# A nanobody against a helical surface of a DUF4326 protein

The surface covered by this nanobody belongs to a DUF4326 domain-containing protein from Pseudomonadota. It is mostly helical, with alanines and valines providing nonpolar patches among charged side chains, a threonine and a few loop residues.

Target sequence: MTAPVRLQLSRRRGFDLQAHSRSLNGLAAVVVARPGRWGNPFRIGVDGDRATCVARFAARLEAQPHALDLTVLRGRNLACWCSLDGPCHADVLLARANA

Starting nanobody: EVQLLESGGGLVQPGGSLRLSCAASGFFVRFSVMSWVRQAPGKGPEWVSGISPLDGNTYYADSVQGRFTISRDNSKNTLYLQMNSLRAEDTAVYYCARFEPSDGIRKQEESNIESRGQGTLVTVSS

The two are predicted to dock like this:
């Protein structure tokens, strides 16, 4: 069983998200960055630091479990601009979609 | 349904150690502001220790600094408190609590508690 992972988007010339995603674990990718429906509405520096904004995103999904249809994210790698070294709302989406 | 279940309390002599556990369900500990809060008989709640979401930075009240260690196991969705060098004044009911997200998890007020368990009693006595 292949576990979906978080991916980092790149502006590097020649970057192909789907090819990158499939080369890692065979799964297709979905972009969850802003401004799309799965983007984190909590902004760093306005709504808290990076970790707090991710925690607020998690709490919002818990409070409104039907506001987003996460079934389309199940089994997909999730891509955002956030560095893989730190927390990202994509981590929350991965956990909830594949739970 | 959010649930928090504390365990590991008991009677221990001064200088002894205990490890408390808090099994969580209905939410992910990894993404939450989690803390231990204690309440001694006849006293108000006292924040003991906290751990920040994701990066896992830890914080401690002055009264327990150097003696207690908060940790979590994200795969088991469980929060821990290792208590060493216990003193009589550590006698209290210990609660696992989830707080509202905020940048400062030190000295969290009771009004910011979103959820807590029923607690586990720690008695430090000769």
């Amino acid at each position: 069983m292949t576990a979906p992972v978080r991916l980092q988007l790149s502006r590097r010339r020649g970057f192909d998200l789907q090819a990158h995603s499939r080369s890692l674990n065979g799964l297709a990718a979905v972009v969850v960055a802003r401004p799309g429906r799965w983007g984190n509405p909590f902004r760093i520096g306005v709504d808290g630091d990076r970790a707090t904004c991710v925690a607020r995103f998690a709490a919002r999904l818990e409070a409104q479990p039907h506001a987003l249809d996460l079934t389309v994210l199940r089994g997909r790698n999730l891509a955002c601009w956030c560095s893989l070294d730190g927390p990202c709302h994509a981590d929350v989406l991965l956990a909830r979609a594949n739970a | 349904e959010v649930q928090l279940l504390e365990s590991g309390g008991g009677l221990v002599q001064p200088g002894g150690s205990l490890r408390l556990s808090c099994a969580a369900s209905g939410f992910f500990v990894r993404f939450s502001v989690m803390s231990w809060v204690r309440q001694a008989p006849g006293k108000g709640p006292e924040w003991v220790s906290g751990i920040s979401p994701l990066d896992g930075n830890t914080y401690y009240a002055d009264s327990v600094q150097g003696r207690f260690t908060i940790s979590r196991d994200n795969s088991k969705n469980t929060l821990y408190l290792q208590m060493n060098s216990l003193r009589a004044e550590d006698t209290a009911v210990y609660y696992c609590a989830r707080f509202e997200p905020s940048d400062g998890i030190r000295k969290q007020e009771e009004s910011n508690i979103e959820s807590r368990g029923q607690g586990t009693l720690v008695t430090v006595s000769s």

The structures and all effects on binding are computed, so they are plausible estimates and not measurements.

In the starting model, the binder's CDR1 lies against target A58, D91, V92 and A95, and CDR2 meets target V54, A55 and P87. CDR3 reaches from the target loop at G48 and D49 along the helix bearing T52, R56 and E62. Each round mutates the running best, initially the starting nanobody, and is compared with it.

## The CDR3 and CDR1 contacts

Round 1 makes P101F+S102Y in CDR3, and predicted affinity is far lower. Binder P101 originally rests on target A55 and R56, while S102 makes a backbone hydrogen bond to target T52. The variant cannot be placed reliably, so its contacts are unknown. Two aromatic rings may be too bulky this close to the helix, though their effects cannot be separated here.

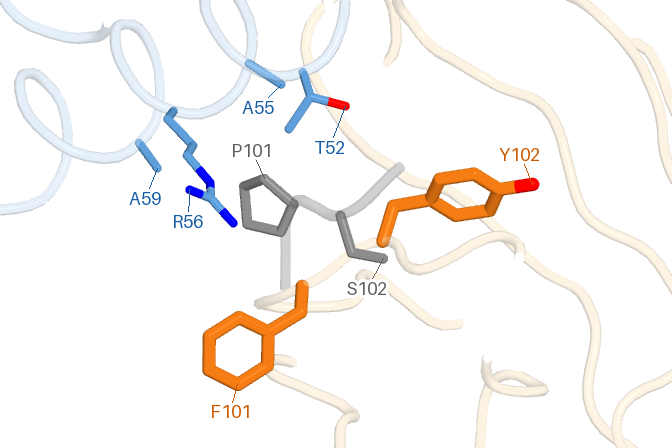
P101F+S102Y laid onto the earlier pose near target T52, A55, R56 and A59, with old side chains gray, new ones orange and target residues blue. Dashes in these pictures mark polar contacts in a single prediction; the description keeps to bonds found in a majority of the models.

In round 2, F28P+D103N is strongly disfavored by the calculation. Before mutation, binder F28 in CDR1 covers target A95, and binder D103 in CDR3 lies against target G48, hydrogen bonding to the D49 backbone and to T52. The variant has no dependable binding geometry. Asparagine removes a negative charge near target D49, but any relief may be outweighed by weaker hydrogen bonds or by proline replacing an aromatic ring.

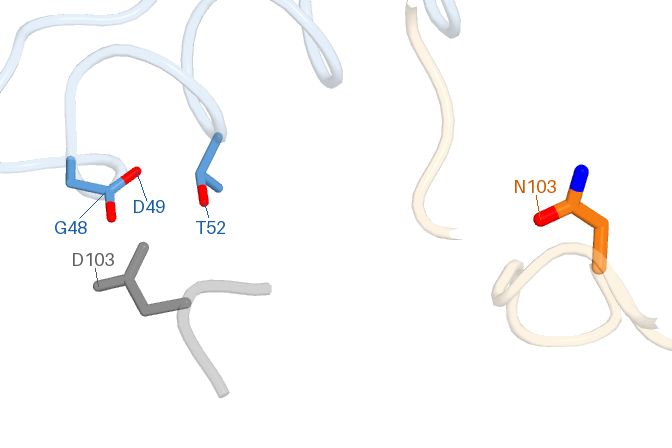
D103N superimposed on the earlier pose, with target G48, D49 and T52.

Round 3 introduces R30E+S102E, and computed binding goes down sharply. Binder R30 in CDR1 starts out grazing target D91, with binder S102 bonded to target T52. The model leaves the variant's position uncertain. Glutamate near target D91 could be repelled, but either mutation may be responsible.

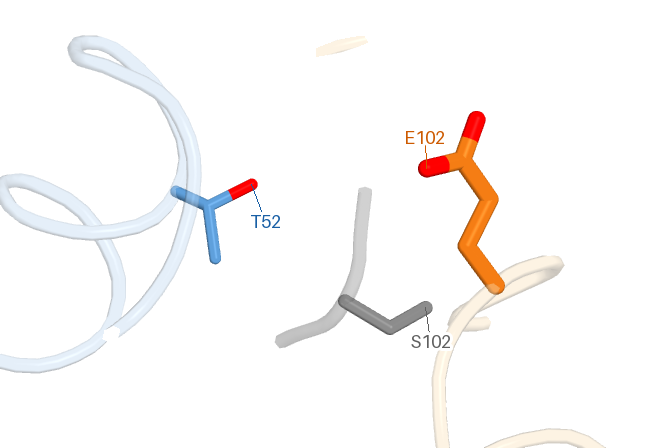
S102E laid onto the earlier pose beside target T52.

Round 4 tests F28L alone, which is expected to reduce affinity greatly. The binder's phenylalanine sits on target A95, whereas the leucine variant finds no convincing placement. Leucine is also hydrophobic, so the result suggests that the ring's breadth or reach matters for covering a small alanine. The starting nanobody remains the running best.

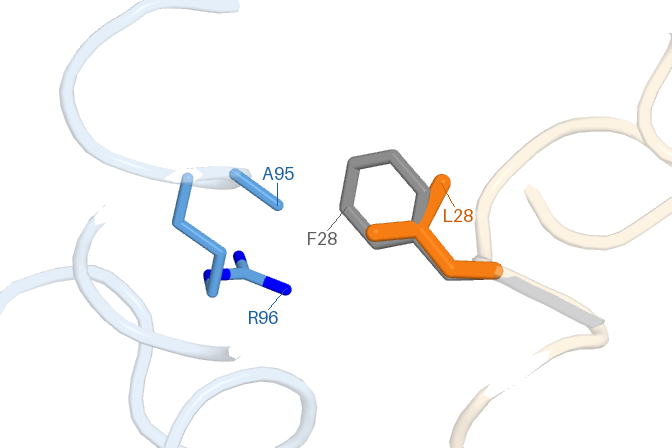
F28L superimposed on the earlier pose near target A95 and R96.

## CDR2 and the outskirts of the interface

Round 5 makes P53A+D55T in CDR2, and predicted affinity is far higher. Binder P53 presses on target A55, while its alanine replacement only brushes target A51 and A55. Binder position 55 skims target A51 as either aspartate or threonine. The new contacts arise elsewhere: binder L54 settles against target A51, and binder R30 forms a salt bridge with target D91. Removing a rigid proline, a negative charge or both may let the loop seat better. The pair is carried forward, with neither mutation individually credited.

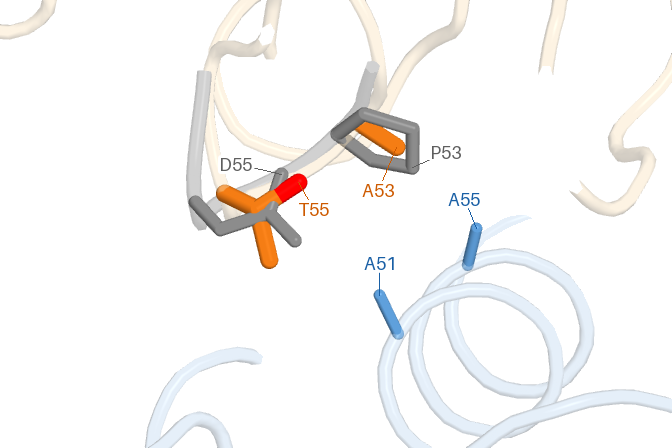
P53A+D55T beside target A51 and A55.

In round 6, E114L in CDR3 is predicted to be beneficial. Neither side chain has a lasting contact with the target, although binder F27 in CDR1 now leans on target E62. The effect is presumably indirect, perhaps through loop arrangement. E114L joins the running best.

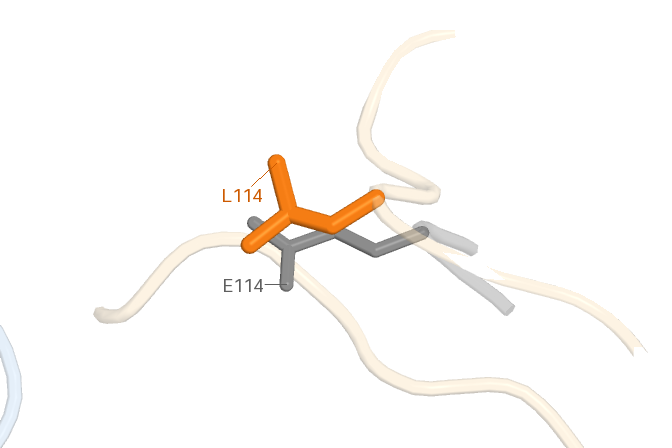
E114L, with no target residue close enough to be drawn.

Round 7 tries L54F in CDR2, and computed binding goes down. The binder's leucine fits against target A51, V54 and P87. Phenylalanine retains these partners and adds target A55, yet touching more surface need not mean fitting it better. This nonpolar patch seems to suit the shape of leucine, which is retained.

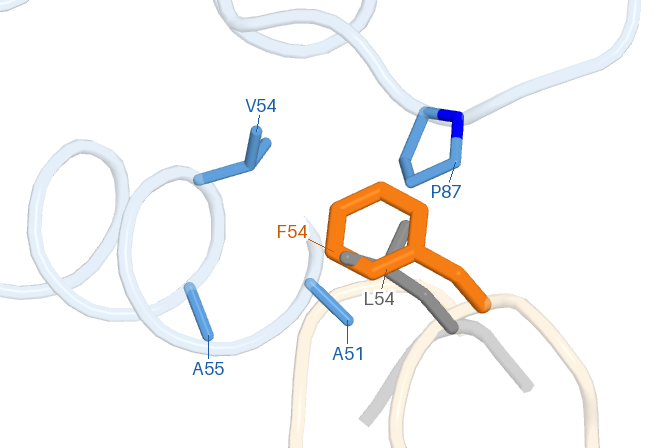
L54F among target A51, V54, A55 and P87.

In round 8, E109S in CDR3 is predicted to be neutral. Neither glutamate nor serine engages the target consistently, which fits the indifference to size and charge. The running best keeps E109.

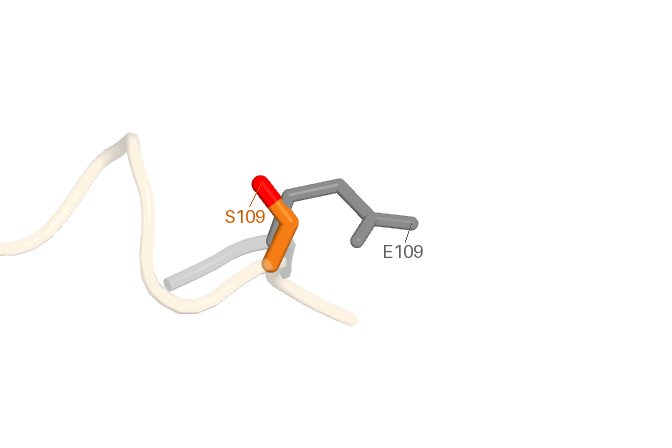
E109S, with no target residue near enough to show.

## CDR3 along the target helix

Round 9 makes R98S, and predicted affinity is much lower. Binder R98 forms a salt bridge with target E62, and with serine the model no longer settles on a trustworthy complex. Serine has neither the charge nor the length of arginine, so the bridge is probably an important anchor. R98 stays.

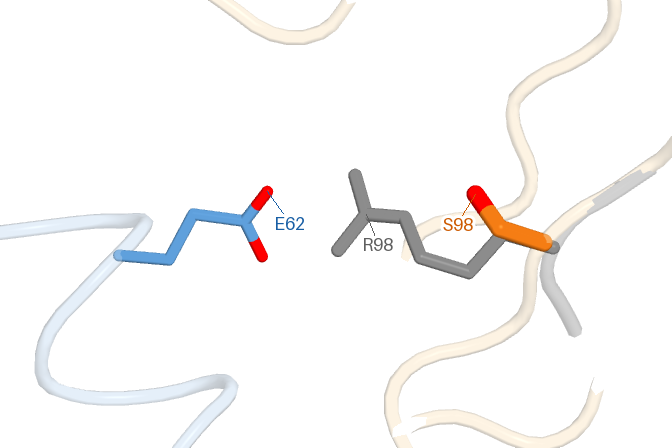
R98S laid onto the earlier pose opposite target E62.

Round 10 tests S102D, which is expected to reduce affinity. The backbone hydrogen bond to target T52 survives, so a lost contact does not explain the decline. A carboxylate beside binder D103, itself near target D49, may crowd negative charge into this region. Serine is kept.

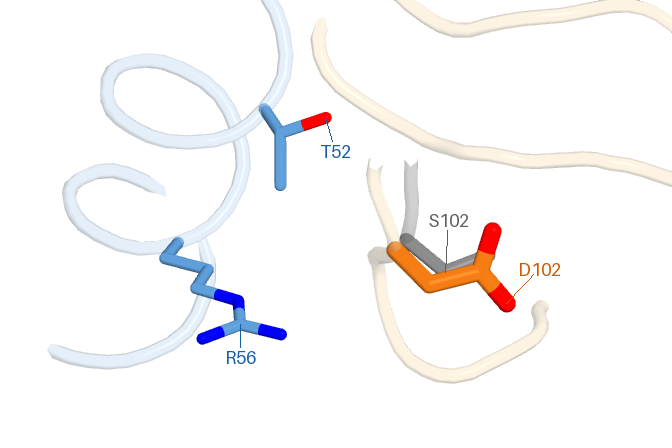
S102D near target T52 and R56.

With P101W in round 11, computed binding goes down steeply. The binder's compact proline lies against target A55 and R56, but the tryptophan variant cannot be positioned with confidence. Its indole may be too large for the space, and the loop also loses proline's backbone restraint. The mutation is discarded.

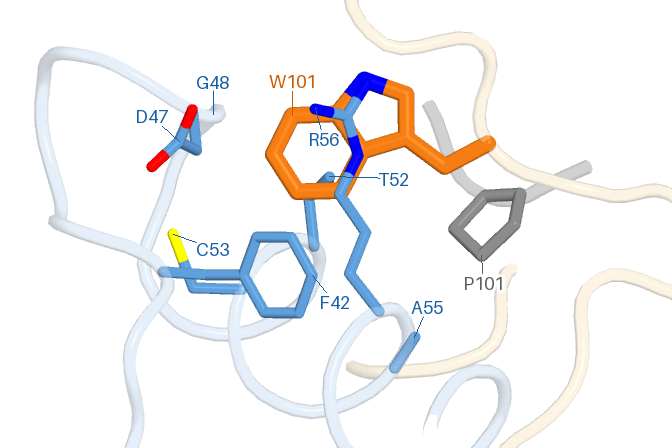
P101W superimposed on the earlier pose, among target residues including F42, T52, A55 and R56.

In round 12, P101L is strongly disfavored by the calculation. Proline's contacts with target A55 and R56 again give way to an uncertain complex. Since even this smaller, aliphatic replacement fares badly, proline's particular shape or rigidity probably matters more than hydrophobic surface. P101 remains.

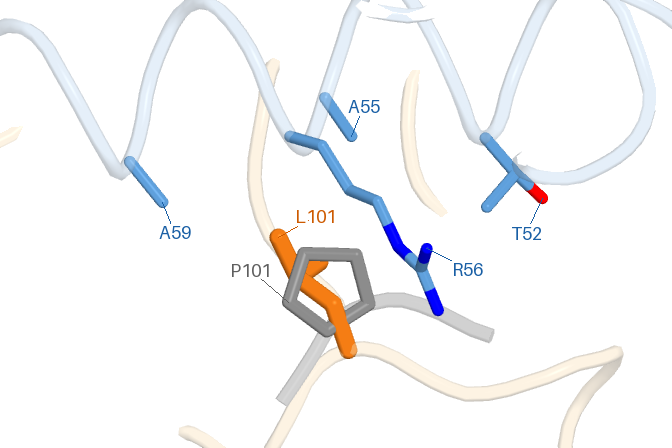
P101L with target T52, A55, R56 and A59.

## Around the target's A51, T52 and A55

Round 13 introduces A53L in CDR2, and predicted affinity is far lower. The binder's alanine lightly touches target A51 and A55, whereas leucine holds no stable contact, and binder F27 loses its contact with target E62. A larger side chain may shift the loop and disturb how the whole nanobody sits. Alanine is retained.

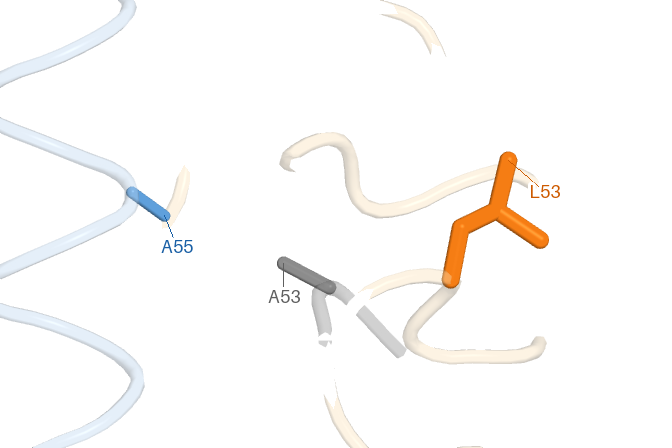
A53L beside target A55.

Round 14 tests G104D in CDR3, which is expected to enhance affinity. Neither residue makes persistent contact with the target, so the contacts offer no direct explanation. Replacing flexible glycine might steady the neighboring binder residues 101 to 103. G104D is carried into the running best.

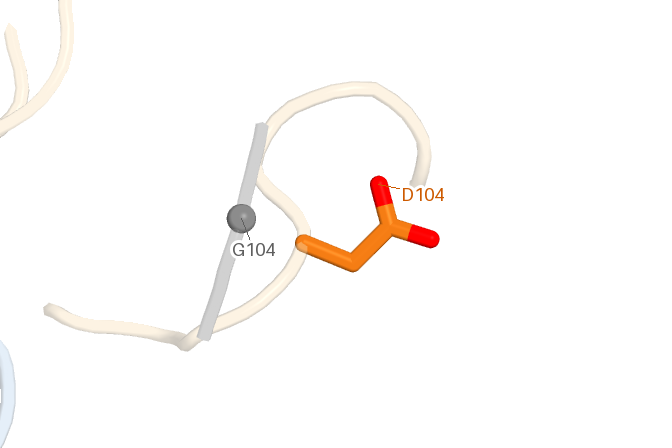
G104D, with no target residue within drawing distance.

Round 15 applies L54F to this updated background, where it is predicted to be strongly deleterious. As before, the ring adds target A55 to leucine's partners A51, V54 and P87. This time, binder S102 and D103 also lose their backbone hydrogen bonds to target T52. Extra bulk in CDR2 may lever CDR3 away from the helix, and the mutation is dropped.

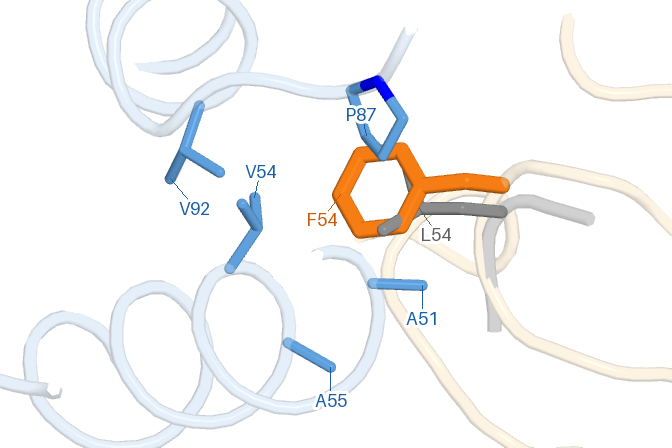
L54F with target A51, V54, A55, P87 and V92.

Round 16 combines L54V+D103K, and computed binding goes down. The binder's new valine preserves the contacts with target A51, V54 and P87. In the running best, binder D103 lies against target G48 and D49 and hydrogen bonds to the D49 backbone and to T52, but lysine keeps only the G48 contact. Binder S102 also loses its bond to target T52, and binder F31 leaves target A95, while binder P101 gains target A59. The lost hydrogen bonds plausibly outweigh any benefit from a positive charge near target D49, although the shorter valine may contribute to the decline. Neither mutation is kept.

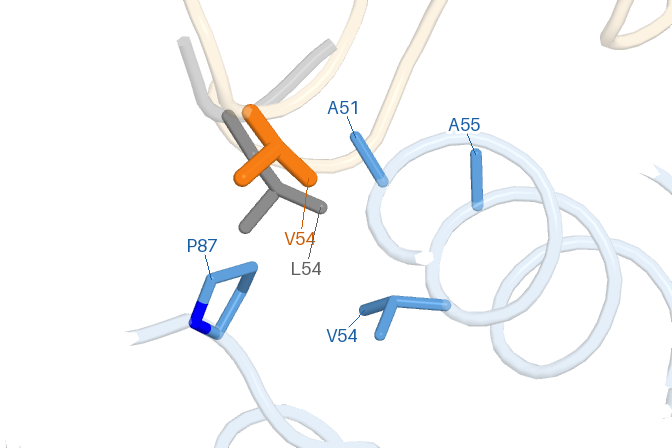
L54V among target A51, V54, A55 and P87.

## CDR1 beside the target's D91

In round 17, R30W is strongly disfavored by the calculation. Binder R30 now only grazes target D91, despite the salt bridge seen in round 5, and tryptophan makes no sustained contact. So small a contact change does not readily explain so large an effect. Arginine may supply a longer-range attraction to the acidic residue, and it is retained.

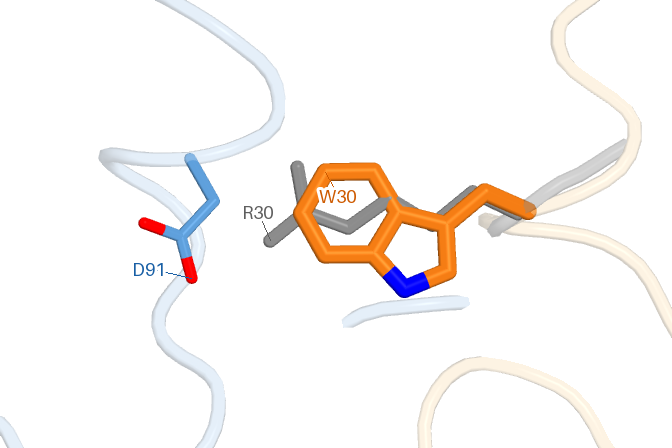
R30W near target D91.

## The interface as a whole

The best design overall carries P53A+D55T+G104D+E114L. Its predicted affinity is far higher than that of the starting nanobody, and its interface is modelled with confidence.

Final nanobody: EVQLLESGGGLVQPGGSLRLSCAASGFFVRFSVMSWVRQAPGKGPEWVSGISALTGNTYYADSVQGRFTISRDNSKNTLYLQMNSLRAEDTAVYYCARFEPSDDIRKQEESNILSRGQGTLVTVSS

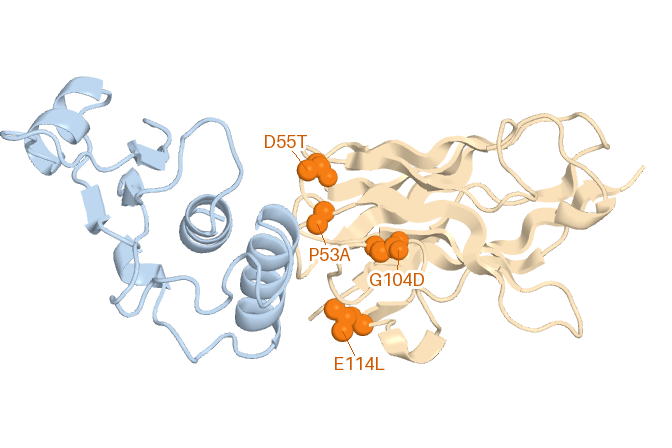
The whole final complex, with the target pale blue, the binder pale orange and the side chains that differ from the start as orange spheres.

The predictions favor a binder that covers this target's small nonpolar residues with closely fitting side chains. In CDR1, that means aromatic F28 over target A95 and R96. Binder F31 on target A58, D91, V92 and A95, and binder F27 on target E62, extend the coverage, though neither is tested by mutation. In CDR2, they favor leucine at 54 against target A51, V54 and P87, flanked by a small alanine at 53 and a neutral threonine at 55, which are favored as a pair. In CDR3, they favor compact P101 against target A55 and R56.

For the polar contacts, the predictions favor binder R98 opposite target E62, a small S102 beside target T52, and D103 bonding to target T52 and the D49 backbone despite the nearby like charge. They also favor keeping binder R30 near target D91 and, away from direct contact, aspartate at 104 and leucine at 114. The changes to avoid, by the same calculations, are added bulk at binder positions 53, 54 and 101, an acidic residue at 102, and loss of the ring at 28 or the arginines at 30 and 98.